The target is a bacterial nuclear transport factor 2 family protein.

Target sequence: MILLFLAIGSSDNSDSKKTTKDPRTQRIESQFSQWDGSHRNLVKLIKESMNDAKSFEHVETSYWDMGEYLIVKTTFRGKNAFGGVVKNWVKAKVDLDGNILEVLEQGP

Starting nanobody, numbered sequentially along the chain: EVQLVESGGGVVQPGGSLRLSCAASGFTFRLFAMYWYRQAAGIERELIASITAGGSTNYVDSVKGRFTISRDNSENTMYLQMNSLRAEDTGLYYCATQPNLGGDGSLVWGQGTLVTVSS

This is the structural model for those sequences.
């Protein structure tokens, strides 16, 4: 997870020391769990809207840095209305502090 | 429980105006897109207007320039201003949203409000 979700590098400075992450990168990374890559606030929102929050199982989280906000996509499993386990995903617009601004899409 | 309650329908002459309201509760309204659908007799419900959480709007061609969708996140209410009404605008108007994450993707609907355009 951490290496896959930490697309952070010193993008433009060949001469600078790479011993610290810049504050913007730290701000973004703090939104995600170091253990499984989940976005903490998006998982919270998903669980609040599920009939059976205890069935929630994180599968994968990806994000895209859009400059002033992120697009975050979380894929997860949970029980449907018939008790079967199904895989779903949610995309959300998230500010740089991790606040959910907008639910954009969901599916399979 | 998610609830959507439409109001503002009525009988109006061609060329007239109506303003519909959709009062929402039971979910975090400001985070979700909202939709207006209409259903004429014998026809499937059709999407006519949408508004994103951020306020971006979209309309079907038959209502562009005549209808305006808007929202007030502080009042958890969406609106449809309908101007220059025509007989073909007659129908049952529903608000809808998709507030359940991890469900089957179905919309939640209000009860509908009737608009009748007749001379």
């Amino acid at each position: 997870m951490i290496l896959l979700f930490l697309a952070i590098g010193s993008s433009d400075n060949s001469d600078s020391k790479k011993t610290t992450k810049d504050p913007r990168t730290q701000r973004i990374e703090s939104q995600f769990s170091q253990w499984d890559g989940s976005h903490r606030n998006l998982v919270k929102l998903i669980k609040e809207s599920m009939n059976d929050a205890k069935s929630f199982e994180h599968v994968e989280t990806s994000y895209w840095d859009m400059g002033e906000y992120l697009i975050v996509k979380t894929t997860f499993r949970g029980k449907n209305a018939f008790g079967g386990v199904v895989k779903n995903w949610v995309k959300a617009k998230v500010d740089l502090d991790g606040n959910i601004l907008e639910v954009l899409e969901q599916g399979p | 429980e998610v609830q959507l309650v439409e109001s503002g329908g009525g009988v109006v002459q061609p060329g007239g105006s109506l303003r519909l309201s959709c009062a929402a509760s039971g979910f975090t309204f400001r985070l979700f897109a909202m939709y207006w659908y209409r259903q004429a007799a014998g026809i499937e419900r059709e999407l006519i207007a949408s508004i994103t959480a951020g306020g971006s709007t979209n309309y079907v061609d038959s209502v562009k320039g005549r209808f305006t969708i808007s929202r007030d996140n502080s009042e958890n209410t969406m609106y449809l201003q309908m101007n220059s009404l025509r007989a073909e605008d007659t129908g049952l108007y529903y608000c809808a949203t998709q507030p359940n994450l991890g469900g089957d993707g179905s919309l939640v609907w209000g009860q509908g409000t009737l608009v009748t355009v007749s001379s």

All structures and binding effects described here are computed predictions rather than measurements.

The first step, Asn100→Tyr in the binder's CDR3, is predicted to boost binding and becomes the current lead. Position 100 keeps its backbone hydrogen bond to target Gln106, and the backbone of binder Gly102 now bonds to Gln106 too. The ring makes no substantial new contact, so it may help by influencing how the loop sits.

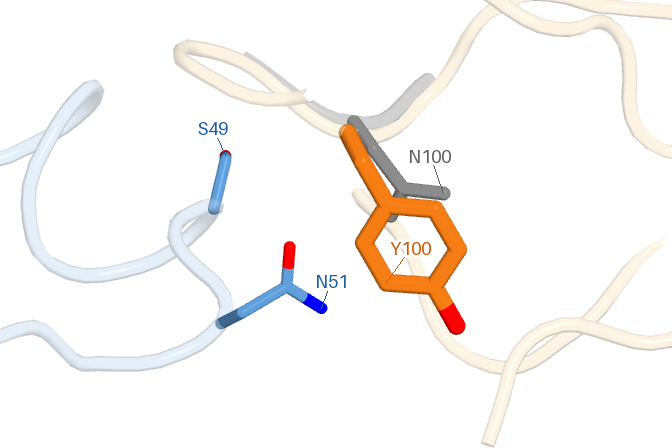
Asn100→Tyr near target Ser49 and Asn51, with the old side chain gray, the new one orange and target residues blue. Here and below, any dashes link polar atoms that lie close in one sampled model; only those that persist from model to model count as bonds in the text.

Next, Thr52→Ile/Gly54→Thr/Leu101→Tyr is predicted to bind far worse and is dropped. In the lead, CDR2 residues 52 and 54 only graze target Glu102, while binder Leu101 in CDR3 nestles against target Ile46, Ser49 and Val90 and shares a backbone hydrogen bond with Ser49. The variant cannot be placed reliably. Tyrosine may be too large for that mostly hydrophobic site, but the three mutations are not separated.

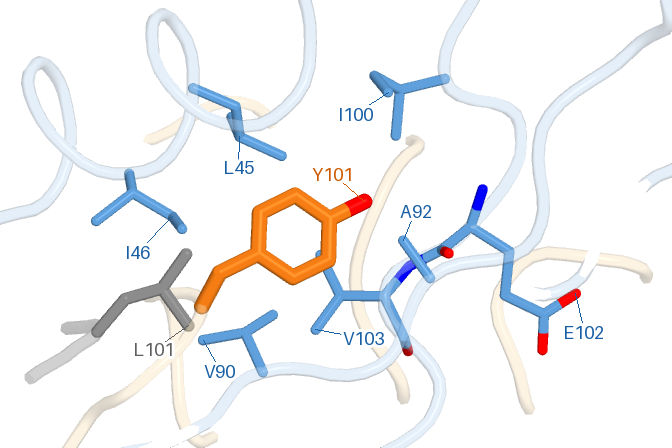
Leu101→Tyr overlaid on the lead's pose, near target Leu45, Ile46, Val90 and Val103.

With Phe32→Trp/Thr52→Ser, the modelled interaction gets weaker, so the lead stands. Tryptophan in CDR1 rests on target Val103 as phenylalanine does, and position 52 still skims target Glu102. Binder Arg30 gains a hydrogen bond to the backbone of target Ile100, and packing against target Gln106 passes from binder Gln98 to binder Leu101. These exchanges do not clearly explain the loss.

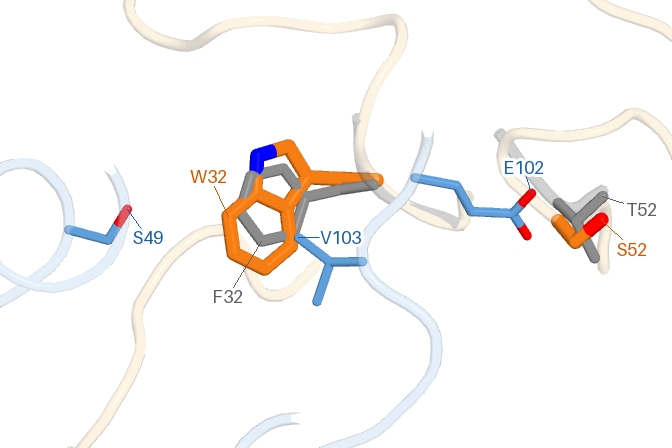
Phe32→Trp/Thr52→Ser with target Ser49, Glu102 and Val103.

Leu31→Ile/Thr52→Arg/Gly54→Arg is expected to be a weaker binder and is set aside. Ile31 in CDR1 preserves the packing against target Leu45, Ile100 and Leu101 and the backbone hydrogen bond with target Val103, which it now also leans on. Binder Arg52 forms a salt bridge with target Glu102, but Arg54 lies near target Lys93. Repulsion between these positive charges could outweigh the gains.

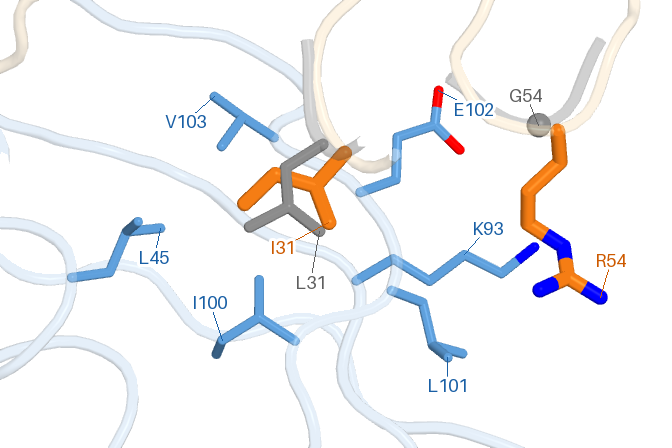
Leu31→Ile/Gly54→Arg with target Leu45, Lys93 and Ile100 through Val103.

Ala53→Gly/Gly102→Asn is predicted to bind better, and both mutations carry forward. Binder position 53 trades packing against target Glu102 for a backbone hydrogen bond to it. Binder Asn102 reaches target Met50 and Phe76, and its amide hydrogen-bonds to target Asn51 and the backbones of Asn51 and Lys79. Target Gln106 now hydrogen-bonds with binder Gln98 instead of positions 100 and 102, and meets binder Leu101. Either mutation could drive this rearrangement.

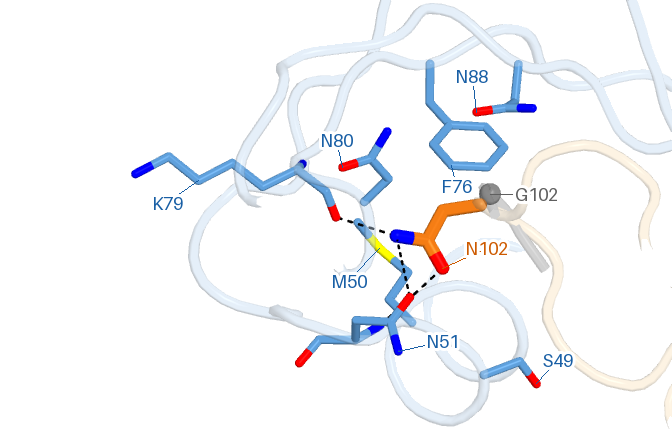
Gly102→Asn among target Met50, Asn51, Phe76 and Lys79.

The modelled interaction gets much weaker with Leu31→Phe/Phe32→Leu, which is discarded. Both positions keep most of their partners, though 31 loses target Glu102, and binder Thr28 picks up target Leu45 and Ser49. Binder Gln98 loses its hold on target Gln106, while Tyr100 regains a backbone bond there. Swapping hydrophobic shapes in CDR1 may therefore shift how CDR3 meets the target.

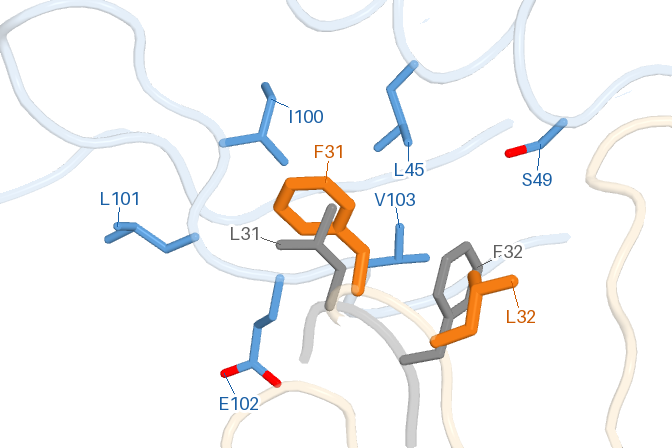
Leu31→Phe/Phe32→Leu with target Leu45, Ser49 and Ile100 through Val103.

Ala33→Pro/Thr52→Ser/Gln98→Lys scores above the current lead in predicted binding and replaces it. Binder Pro33 brushes target Val103, where alanine has no lasting contact, and Ser52 stays at the fringe of target Glu102. Lys98 in CDR3 keeps the packing and backbone bond with target Gln106 but gives up glutamine's side-chain bond. The contacts offer no clear reason for the gain, although proline might stiffen CDR1.

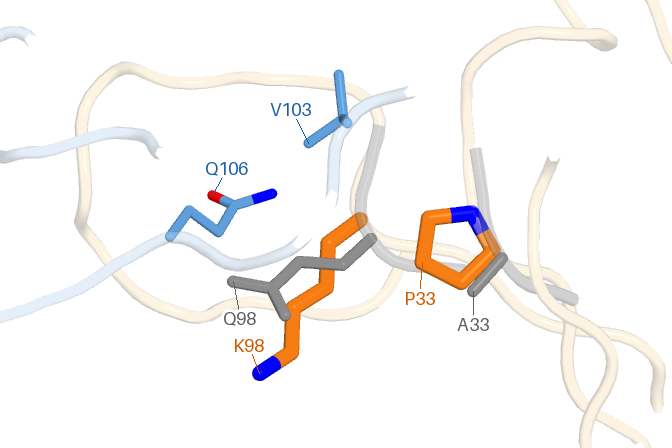
Ala33→Pro/Gln98→Lys beside target Val103 and Gln106.

Asn102→Gly leaves predicted binding about the same, and the lead keeps asparagine. In this lead, binder Asn102 makes only glancing contacts, including with target Asn51, Phe76, Lys79 and Asn88. Glycine lightly touches target Phe76, Asn88 and Gln106. The amide seems dispensable here, despite its earlier hydrogen bonds.

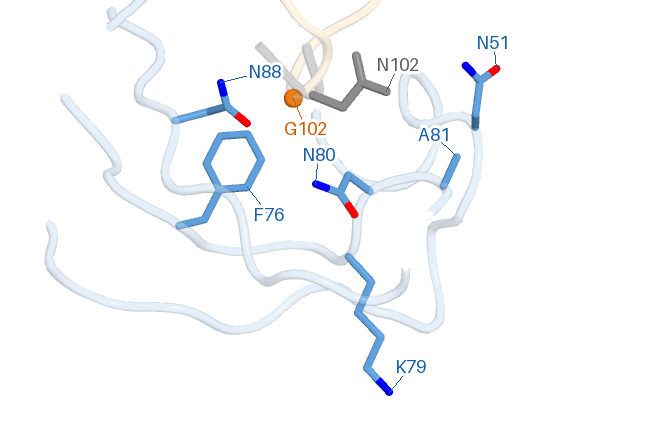
Asn102→Gly near target Asn51, Phe76, Lys79 and Asn88.

The reversal Tyr100→Asn is predicted to diminish binding, so tyrosine stays. Both side chains sit at the edge of the interface, near target Ser49 and Gln106. With asparagine, however, binder Leu101 loses its packing against Gln106, and its hydrogen bond to Ser49 no longer joins the two backbones. Binder Asn102 gains contacts with target Phe76 and Asn88, apparently without compensating. The ring may help by positioning the neighboring leucine.

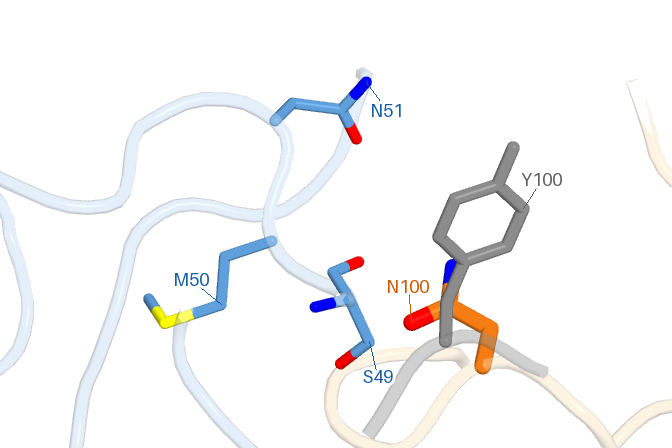
Tyr100→Asn beside target Ser49, Met50 and Asn51.

Pro99→Val/Asn102→Gly is expected to be a much weaker binder and is not kept. Valine grazes target Ser49 just as proline does, and binder Gly102 gains a backbone hydrogen bond to target Asn88. Since Asn102→Gly alone changes little, suspicion falls on position 99, where proline's restricted backbone may shape CDR3.

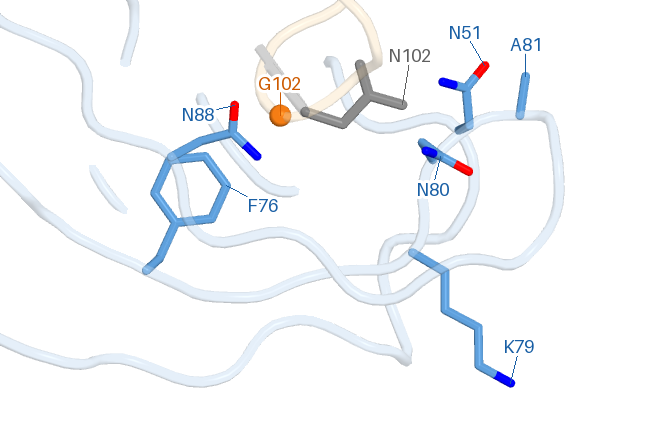
Asn102→Gly from this pair, with target Asn51, Phe76, Lys79 and Asn88.

Predicted binding for Lys98→Tyr scores far below the lead, which retains lysine. The backbone bond to target Gln106 survives, but packing against it disappears, while binder Asn102 settles against target Phe76. A flexible chain like lysine or glutamine may lie along Gln106 more easily than a rigid ring.

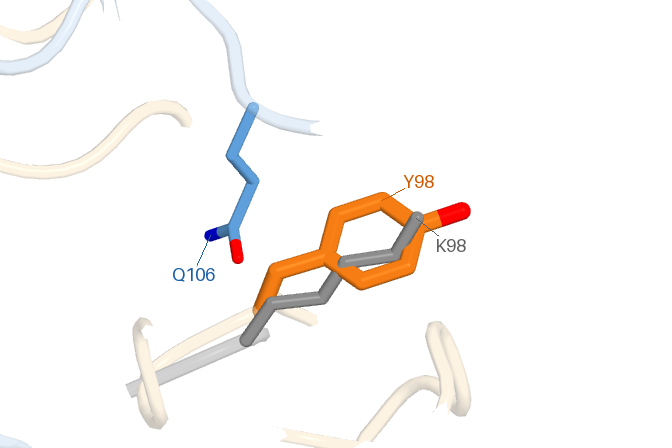
Lys98→Tyr next to target Gln106.

Gly53→Asn/Gly103→Thr is predicted to bind far worse, and both glycines stay. In the lead, Gly53 skims target Glu102 and the Gly103 backbone hydrogen-bonds to target Asn88. The variant has no dependable binding geometry to compare. Added side chains could crowd the interface or disfavor backbone angles open to glycine, at either position.

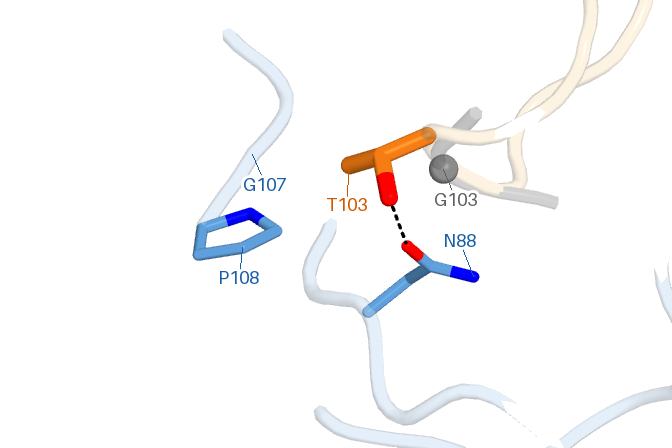
Gly103→Thr near target Asn88, Gly107 and Pro108.

With Pro33→Phe/Leu101→His/Asn102→His, the modelled interaction gets far weaker, leaving the lead unchanged. The variant's placement is uncertain. Binder Pro33 and Asn102 contact the target only lightly, whereas binder Leu101 sits against target Ile46, Ser49, Val90 and Gln106. Polar histidine plausibly suits that site poorly, though the other mutations may contribute.

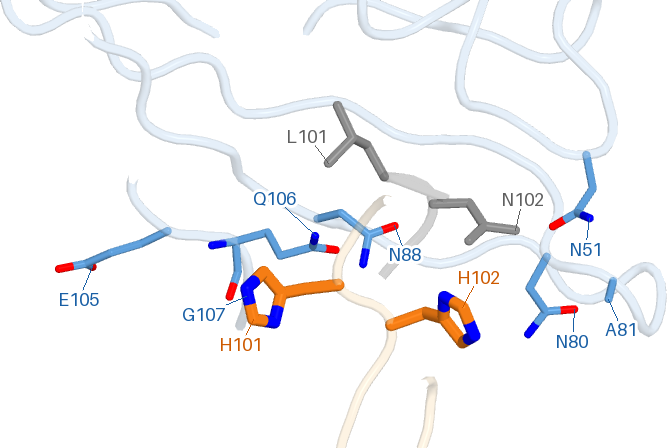
Leu101→His/Asn102→His overlaid on the lead's pose, near target Asn51, Asn88 and Gln106.

Tyr100→Phe makes little difference to predicted binding, and tyrosine is retained. Either ring brushes target Ser49, Asn51 and Gln106. Taken with the asparagine comparisons, this suggests that the aromatic ring matters more than the hydroxyl.

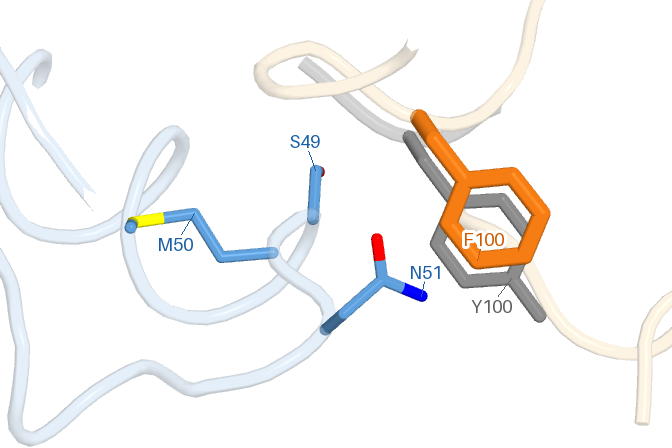
Tyr100→Phe beside target Ser49, Met50 and Asn51.

Pro99→Lys is predicted to diminish binding sharply and is dropped. Position 99 loses its faint contact with target Ser49, against which binder Tyr100 now rests, and binder Lys98 loses its backbone bond to target Gln106. Changes on both sides of the mutation are consistent with an altered loop shape.

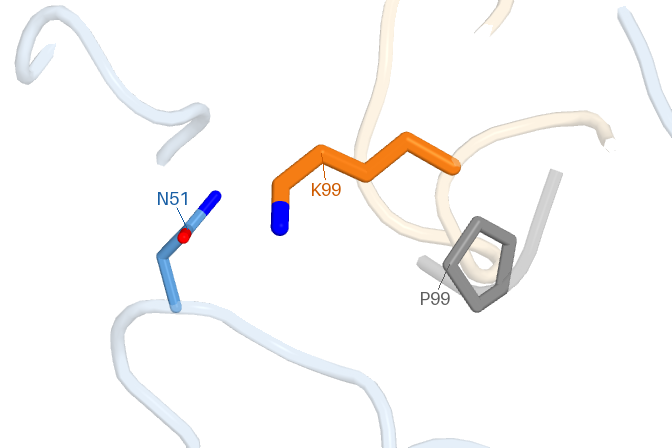
Pro99→Lys near target Asn51.

Pro99→Phe is expected to give a far weaker binder, so proline remains. Phenylalanine packs against target Ser49 more fully than proline does, so contact alone does not explain the loss. Branched, charged and aromatic replacements all fare poorly, pointing to proline's backbone constraint as the likely reason.

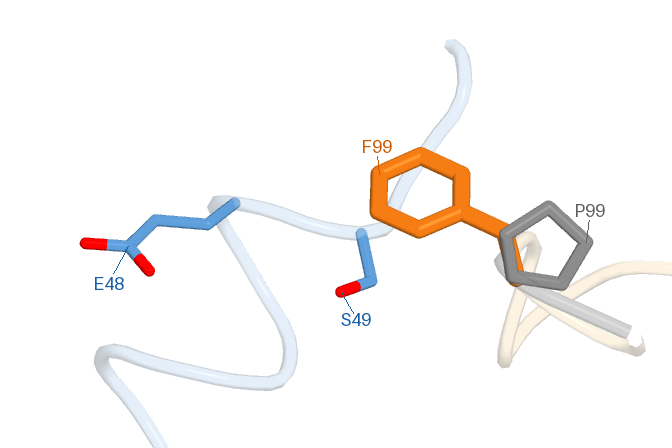
Pro99→Phe beside target Glu48 and Ser49.

The best design overall carries Ala33→Pro/Thr52→Ser/Ala53→Gly/Gln98→Lys/Asn100→Tyr/Gly102→Asn. It is predicted to bind far better than the starting nanobody, with a confidently modelled interface.

Final sequence: EVQLVESGGGVVQPGGSLRLSCAASGFTFRLFPMYWYRQAAGIERELIASISGGGSTNYVDSVKGRFTISRDNSENTMYLQMNSLRAEDTGLYYCATKPYLNGDGSLVWGQGTLVTVSS

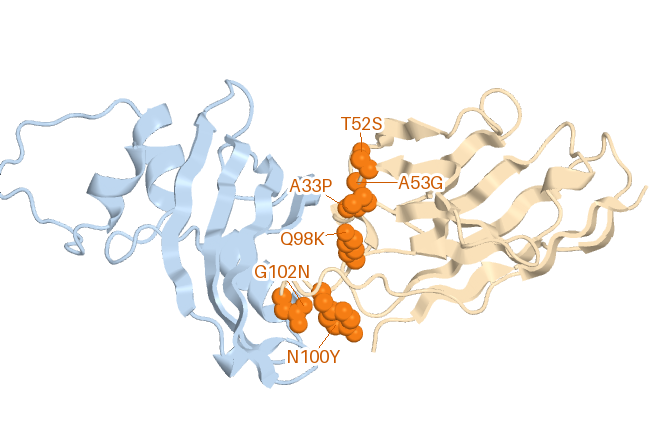
The final complex, with the target pale blue, the binder pale orange and side chains that differ from the start as orange spheres.

The predictions favor a binder that fits hydrophobic side chains against this target's helix and neighboring strands. Binder Leu31 covers target Leu45 and Ile100 through Glu102, binder Phe32 meets target Val103, and binder Leu101 lies against target Ile46, Ser49, Val90 and Gln106. Keeping these three is the best-supported choice, although their replacements all come with other mutations. Backbone hydrogen bonds complete the interface, running from binder Leu31, Gly54, Lys98, Leu101 and Gly103 to target Val103, Glu102, Gln106, Ser49 and Asn88, respectively.

In CDR3, the predictions favor a long, flexible side chain at 98, proline at 99 and an aromatic ring at 100, while 102 accepts asparagine or glycine. They disfavor tyrosine at 98 and every tested replacement for Pro99, even though the proline hardly contacts the target. On the less certain evidence of combined mutations, they also argue against polar rings at binder position 101, positive charge near target Lys93, and side chains in place of binder glycines 53, 54 and 103.